Minibinder changes at the surface of pseudouridine synthase C

The target is a segment of ribosomal large subunit pseudouridine synthase C from Enterobacteriaceae, an enzyme that modifies ribosomal RNA. Every structure and outcome here is a computed prediction, and none comes from an experiment.

Target sequence: MCGANPAGYLESPPMKTETPSVKIVAIAADEAGQRIDNFLRTQLKGVPKSMIYRILRKGEVRVNKKRIKPEYKLEAGDEVRIPPVRVAEREEEAVSPHLQKSGGVG

Starting binder sequence: PSKLDLAIIRYYEIFDEVDAKYPEMSINMEWAREFNRRMARWLRDNGLVEEYGMPPMDMIDFVMDEAAKRQ

Modelled complex:
């Protein structure tokens, strides 16, 4: 019995691609007292402050279902709603053997 | 109005303009890149980067912080 896959056809199972979804984080007593904008910076690594302020201003971040200002200080038991992160990476696989449209004028 | 007052007004204008280009209701780094680029340019062109002696990104953060204090 040959039960092994012959080489040639690799079928990668789809890895679990997380569907972006809202996160709800409950604030513990040890996390209380910090500003929401600082808290979000630790939760959203690599996100600039301008984007943090955008999601706060647009009301995409909620504390206890209410829009809040960036300087709001978290309290124990607060429920922070964080919008999903969209990774709109540039397509880095753009190694085009044809460089671009050849064909001169047209 | 002070230069800072004008910067805060311009911040809100740029916010709305870039928001219209990137209307997605998610965390979108293209929005951040464009917003920061426009803000940095305006702050340099209007002398605030030089006046405050701050790097452009720090100046942007300072303007946003000042705007938040007013509301």
């Amino acid at each position: 019995m040959c039960g092994a896959n012959p080489a040639g056809y690799l079928e990668s199972p789809p890895m679990k691609t997380e569907t972006p979804s809202v996160k709800i984080v409950a604030i513990a007593a040890d996390e209380a007292g910090q500003r929401i904008d600082n808290f979000l910076r630790t939760q959203l690594k690599g996100v600039p402050k301008s984007m943090i302020y955008r999601i706060l201003r647009k009301g995409e971040v909620r504390v206890n279902k209410k829009r809040i200002k960036p300087e709001y200080k978290l309290e124990a038991g607060d429920e922070v709603r964080i919008p999903p992160v969209r990774v709109a990476e540039r397509e880095e696989e753009a190694v085009s053997p044809h460089l671009q449209k050849s064909g001169g004028v047209g | 109005p002070s230069k800072l007052d004008l910067a805060i007004i311009r911040y809100y204008e740029i916010f709305d303009e870039v928001d219209a280009k990137y209307p997605e209701m998610s965390i979108n780094m293209e929005w951040a890149r464009e917003f920061n680029r426009r803000m940095a340019r305006w702050l340099r062109d209007n002398g605030l980067v030089e006046e405050y002696g701050m790097p452009p990104m720090d100046m942007i953060d300072f303007v946003m912080d000042e705007a938040a204090k007013r509301q």

The 71-residue starting design lies across a largely basic helical stretch of the target. From the binder's first helix, Tyr12, Phe15 and Asp19 meet target Arg54, Arg57 and Lys58. The following loop sets Ile27 among target Leu44, Val47, Ile55, Pro83, Pro84 and Val85, with backbone hydrogen bonds to target Pro84 and Arg86. The binder's second helix covers target Pro48, Ser50 and Met51, while its fourth lies against target Lys49 and Tyr53. Each round makes changes to the binder and compares the result with the best design so far.

Round 1. F15A+N28M is predicted to bind worse. In the first helix, Phe15 rests against target Arg54, Arg57 and Lys58, whereas alanine only grazes Arg57. In the loop, Met28 reaches target Met51, Ile55 and Val85, but the binder shifts and Tyr12 loses target Arg57. The new hydrophobic contacts may not make up for the missing ring, and the starting design stays.

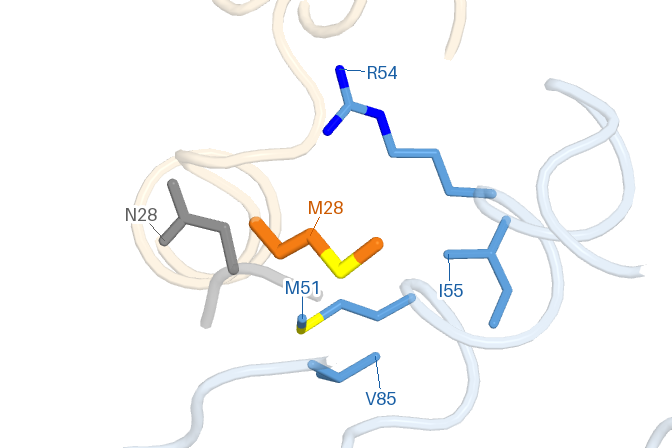
N28M beside target Met51, Ile55 and Val85, with the old side chain gray, the new one orange and the target's residues blue. These views use one predicted model apiece and draw its polar contacts as dashes; the description keeps to bonds found in a majority of the models.

Round 2. W31T+M64H brings a large predicted loss. Trp31 covers target Ser50, Met51 and Arg54, and Met64 lies against target Lys49, Ser50 and Tyr53. The variant cannot be placed reliably, so its contacts are unknown. Making both side chains more polar, and one much smaller, plausibly weakens the hold of two helices at once.

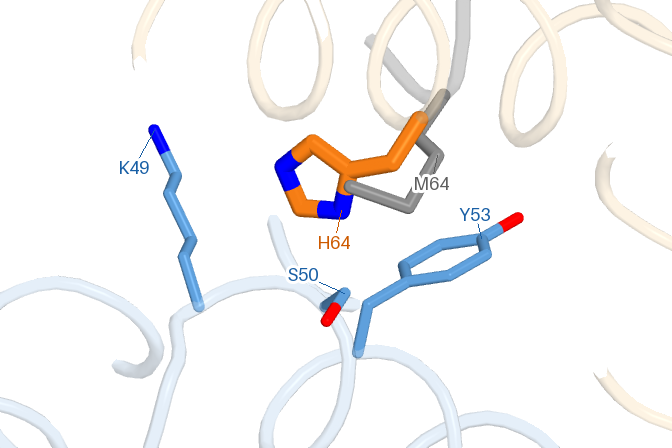
M64H with target Lys49, Ser50 and Tyr53.

Round 3. D65E comes out ahead in the prediction. In the fourth helix, Asp65 forms a salt bridge with target Lys49 and a hydrogen bond to target Tyr53. Glutamate gives up the hydrogen bond, keeps the bridge and also rests against the lysine. Its extra methylene probably gives the charge a more comfortable reach. This becomes the best design so far.

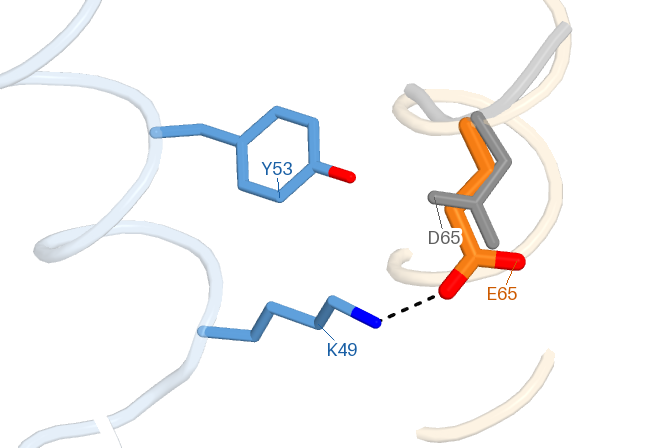
D65E with target Lys49 and Tyr53.

Round 4. M64F+A68D is expected to hurt badly. Phe64 retains target Lys49 and Tyr53 but loses Ser50. Further along the fourth helix, Asp68 puts a negative charge near target Glu71, where alanine made only light contact. Repulsion, the stiffer ring or both could be responsible, and neither change is kept.

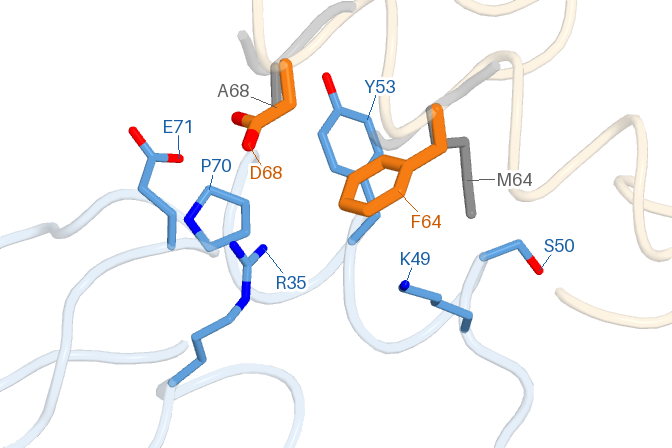
M64F+A68D with target Lys49, Ser50, Tyr53 and Glu71.

Round 5. With E30I+F35M, predicted binding is sharply reduced. Both sit in the second helix, where position 30 has no consistent target contact before or after. Phe35 presses against target Ser50, which methionine only brushes, and binder Ile27 loses target Leu44 and Val47. The ring may help seat the helix and adjoining loop, though its effect is not isolated.

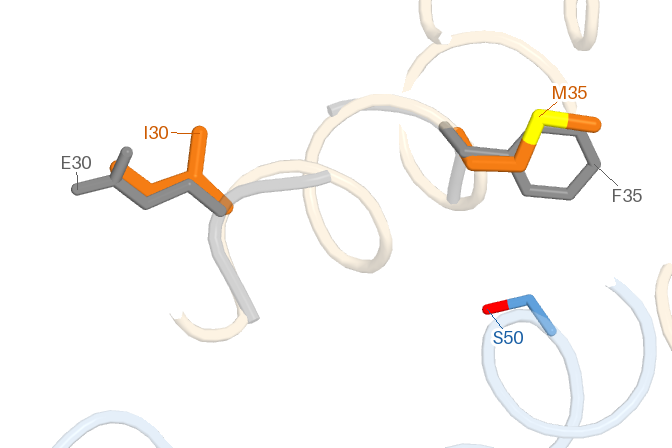
E30I+F35M near target Ser50, with the old binder overlaid on the new pose.

Round 6. M25N+S26A+N36D+Q71N gives a predicted gain. Asn25 still touches target Glu60, Asp36 keeps the hydrogen bond to target Ser50, and Asn71 keeps the backbone bond to target Lys69. Position 26 trades contact with target Pro84 for a backbone bond to target Arg54. Such similar contacts explain little, although an added acid may suit this basic surface. All four changes are carried forward.

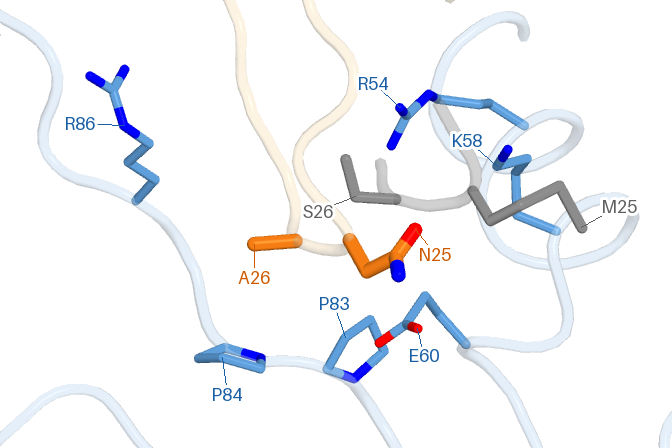
S26A+M25N with target Arg54, Glu60 and Pro84.

Round 7. E24D leaves predicted binding essentially unchanged. The shorter loop residue preserves both the salt bridge to target Arg86 and the backbone bond to target Arg54. It no longer lies along Arg86, while binder Ala26 gains contact with target Pro84. Either acid appears to serve, and Glu24 stays.

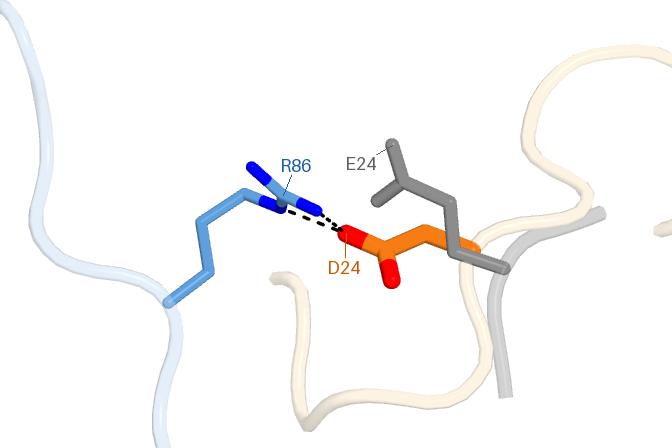
E24D near target Arg86, with the old binder overlaid on the new pose.

Round 8. E24D+I27L+D61N+N71Q comes out behind in the prediction. This time Asp24 loses the bridge to target Arg86. Leu27 retains target Ile55, Pro83 and Val85 but loses Leu44, Val47 and both backbone bonds. Asn61 still touches target Lys49, now without a complementary charge, and Gln71 keeps its backbone bond. Since E24D alone is neutral, leucine's different branching is a reasonable suspect, though unproven.

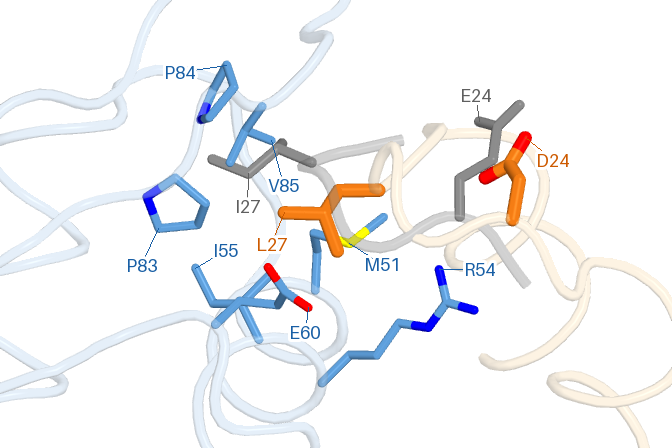
I27L+E24D with target Arg54, Ile55, Pro83 and Val85.

Round 9. N28I+K69R is predicted to bind much worse, and no dependable placement emerges. Beforehand, loop residue Asn28 only skims target Met51 and Arg86, and the binder's own Lys69 has no consistent target contact. Those contacts do not explain the loss. Asparagine might support a backbone shape that isoleucine adopts poorly.

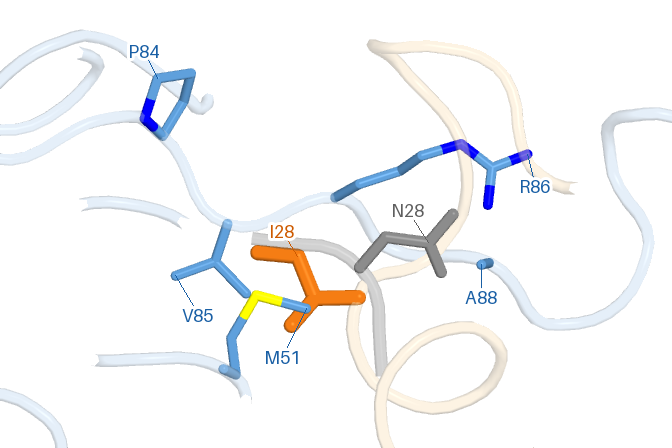
N28I near target Met51 and Arg86, with the variant overlaid on the earlier pose.

Round 10. With E24F+N71Q, predicted binding is improved. Position 24 gives up its bridge to target Arg86 and its backbone bond to target Arg54, and the ring instead settles against target Arg54, Ile55, Glu60 and Pro83. Binder Ala26 gains contact with target Pro84 and Arg86. Gln71, the starting residue, makes the same backbone bond as asparagine. Burying the ring is the likelier explanation, but the pair is tested together, and both enter the best design so far.

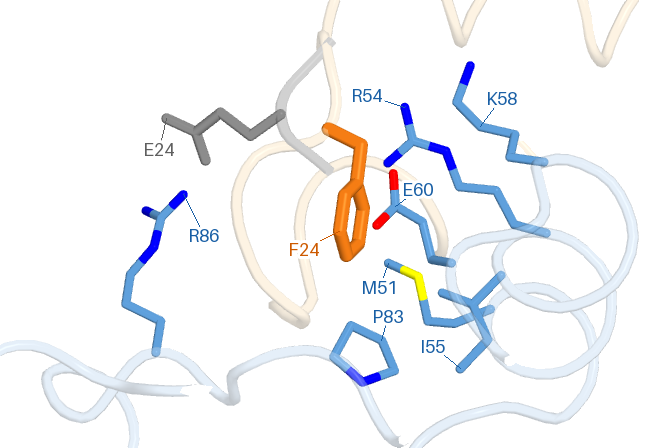
E24F with target Arg54, Ile55, Glu60, Pro83 and Arg86.

Round 11. F24L+A26R is expected to hurt. Leu24 touches target Arg54, Lys58 and Glu60 but misses Ile55 and Pro83. Arg26 brings a positive charge close to target Arg86, where alanine fitted snugly. Binder Ile27 also loses target Leu44, Val47 and its backbone bond to Pro84. Shallower packing and repulsion may both unsettle the loop.

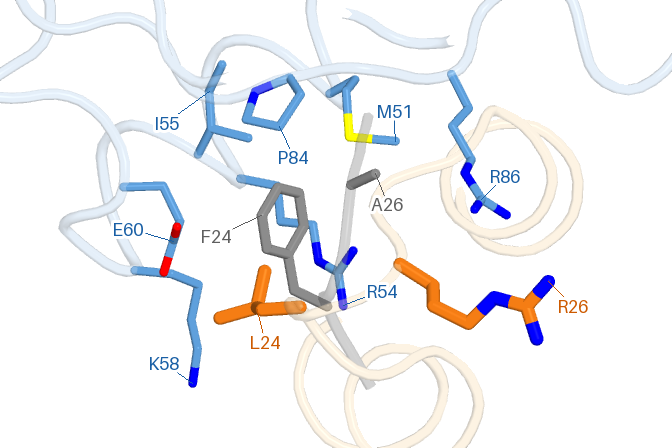
F24L+A26R with target Arg54, Ile55, Lys58, Glu60 and Arg86.

Round 12. Y12M+E65T is a predicted loss. Met12 still lies against target Arg57, as tyrosine did. Thr65, short and uncharged, loses the bridge to target Lys49 and only grazes target Tyr53, against which glutamate now rests. Read alongside round 3, this suggests that position 65 benefits from both charge and reach, although Met12 may share the cost.

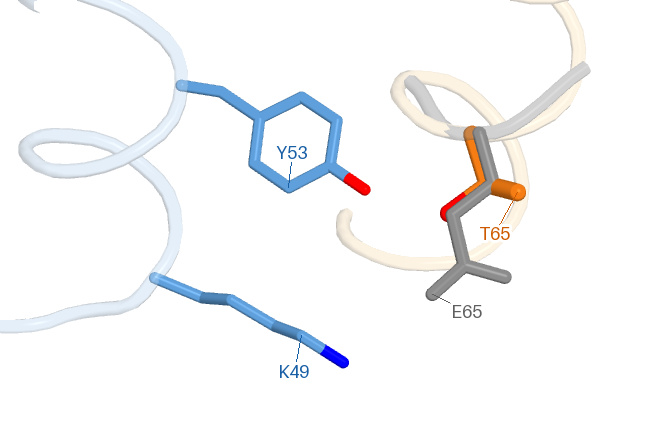
E65T with target Lys49 and Tyr53.

Round 13. F15M+E30N+W31F+K69E comes out far behind in the prediction. Met15 touches target Tyr53 and Arg54 but loses Arg57 and Lys58, while the smaller ring of Phe31 loses target Ser50. Asn30 gains contact with target Glu91, and Glu69 brushes target Arg35. These peripheral additions may be poor compensation for thinner coverage of the central helix.

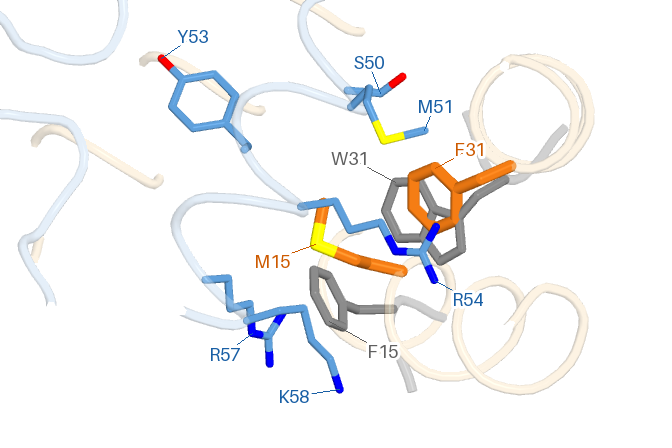
F15M+W31F with target Ser50, Tyr53, Arg54, Arg57 and Lys58.

Round 14. Y11N+Y22F+A32L+E65R produces a large predicted loss, with the binder's position left uncertain. Previously, Tyr11 grazes target Tyr53, Tyr22 bonds through its backbone to target Arg54, and Ala32 sits against target Pro48. Leucine could crowd that proline, and Arg65 would put a positive charge where glutamate pairs with target Lys49. Neither idea can be checked here.

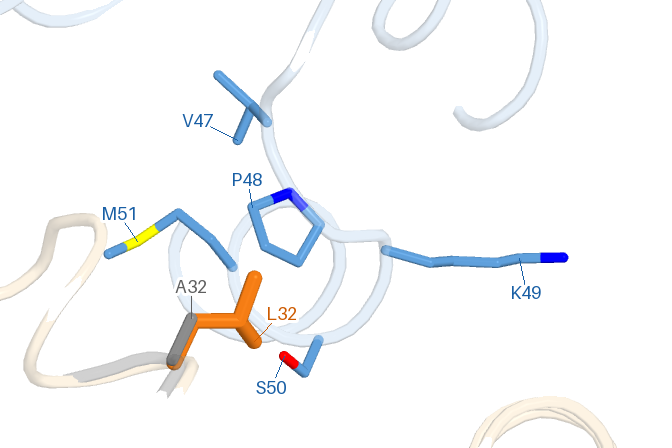
A32L near target Pro48 and Met51, with the variant overlaid on the earlier pose.

Round 15. I27L+D36R greatly reduces predicted binding. Leu27 leaves isoleucine's hydrophobic pocket, loses both backbone bonds and touches only target Arg86. Arg36 loses the hydrogen bond to target Ser50 and adds positive charge near a basic surface. Either could matter, but leucine has now fitted less fully than isoleucine in two different variants.

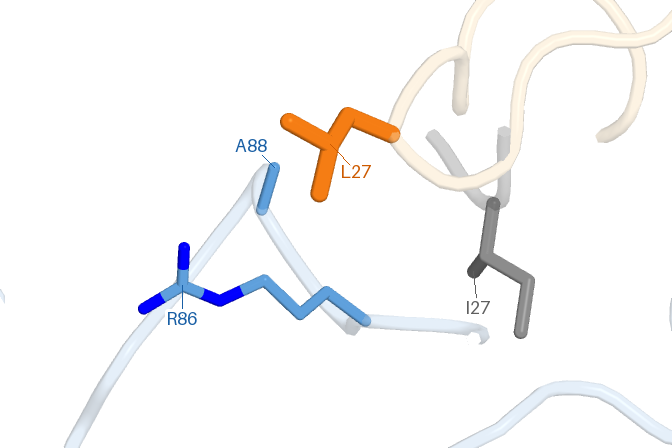
I27L near target Arg86 and Ala88, with the old binder overlaid on the new pose.

Round 16. D19W is predicted to bind far worse. Tryptophan still touches target Arg54 and Lys58 but cannot replace the salt bridges that Asp19 makes with both. Binder Phe24 also loses its packing against target Arg54, Ile55 and Glu60. This single change suggests that the site needs a compact acid, and that bulk here disturbs the neighboring loop.

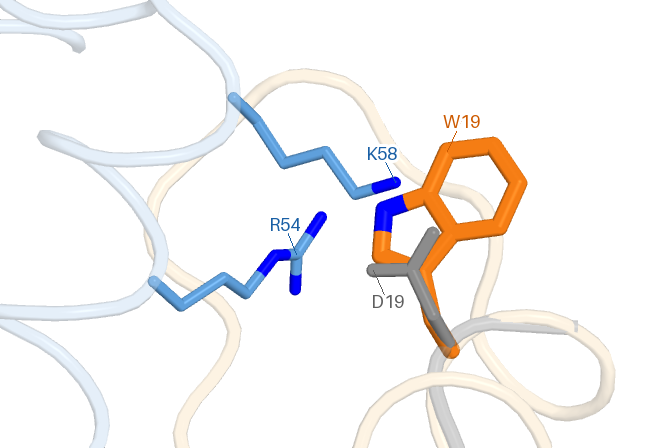
D19W near target Arg54 and Lys58, with the old binder overlaid on the new pose.

Round 17. F24P+M29E is expected to hurt severely, and the modelled placement is unreliable. The pair removes the ring lying against target Ile55 and Pro83, along with the methionine touching target Pro48. Proline also restricts the loop's backbone, and glutamate is a poor partner for a nonpolar proline ring, so several causes are possible.

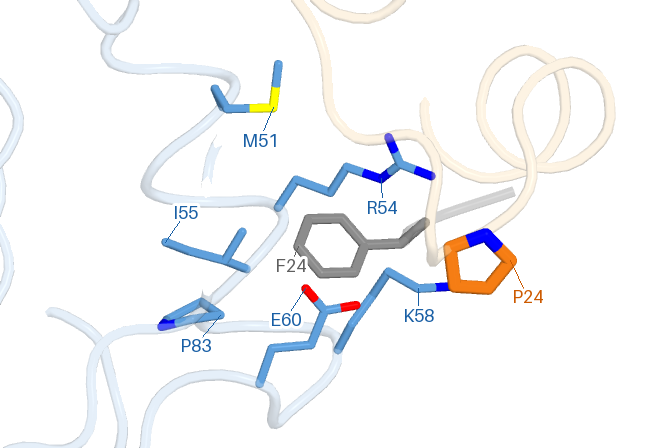
F24P with target Arg54, Ile55, Glu60 and Pro83.

Round 18. Y12S+F15W falls well behind in the prediction. Ser12 loses tyrosine's contact with target Arg57. Trp15 keeps target Arg54 and Arg57 but trades Lys58 for Tyr53, and binder Asp19 no longer lies against that lysine. A larger ring at one position apparently fails to offset a missing ring at the other, and may itself fit less well.

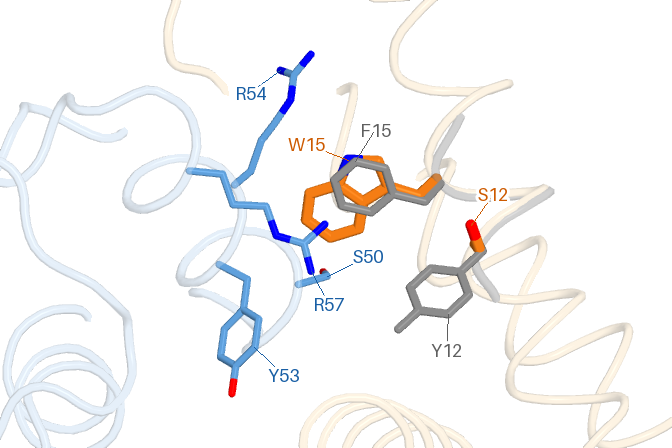
F15W+Y12S near target Tyr53, Arg54 and Arg57, with the old binder overlaid on the new pose.

Round 19. D16V causes a large predicted loss. In the first helix, Asp16 only brushes target Arg57, and valine has no consistent target contact. Binder Ala26 also loses target Arg86. These small differences do not account for the size of the effect. Lost attraction to the basic surface, or valine's modest helix preference, may contribute.

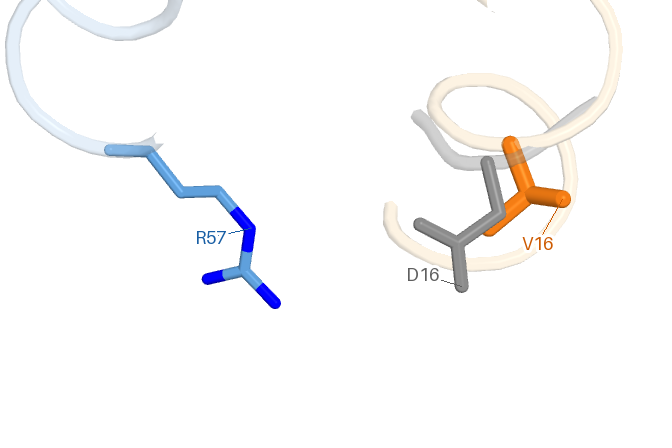
D16V with target Arg57.

The best design overall is the one from round 10, which differs from the start by E24F+M25N+S26A+N36D+D65E. It is predicted to bind far better than the starting design, and its interface is modelled with confidence.

Final binder sequence: PSKLDLAIIRYYEIFDEVDAKYPFNAINMEWAREFDRRMARWLRDNGLVEEYGMPPMDMIDFVMEEAAKRQ

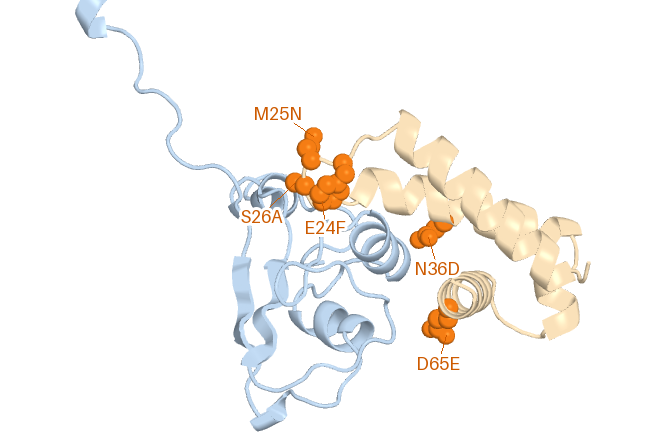
The whole final complex, with the target pale blue, the binder pale orange and the side chains that differ from the start as orange spheres.

Against this target, the predictions favor well-placed acids around closely fitted hydrophobic groups. The clearest evidence, from single changes, supports keeping binder Asp19 between target Arg54 and Lys58, keeping Asp16 near target Arg57, and using glutamate at position 65 to reach target Lys49.

Evidence from combined changes favors Phe24 against target Ile55 and Pro83, and Ile27 in the adjacent hydrophobic pocket with its backbone bonds intact. It also supports retaining the binder's Tyr12, Phe15, Trp31, Phe35 and Met64 over the target's central helix, small residues at 26 and 32, and a hydrogen-bonding residue at 36 facing target Ser50.

The predictions disfavor variants that put positive charge near target Lys49 or Arg86, add an acid beside target Glu71, shrink the aromatic side chains or replace Asp19 with bulk. They also suggest caution at lightly contacting positions, since Asp16 hardly touches the target and is still costly to replace with valine.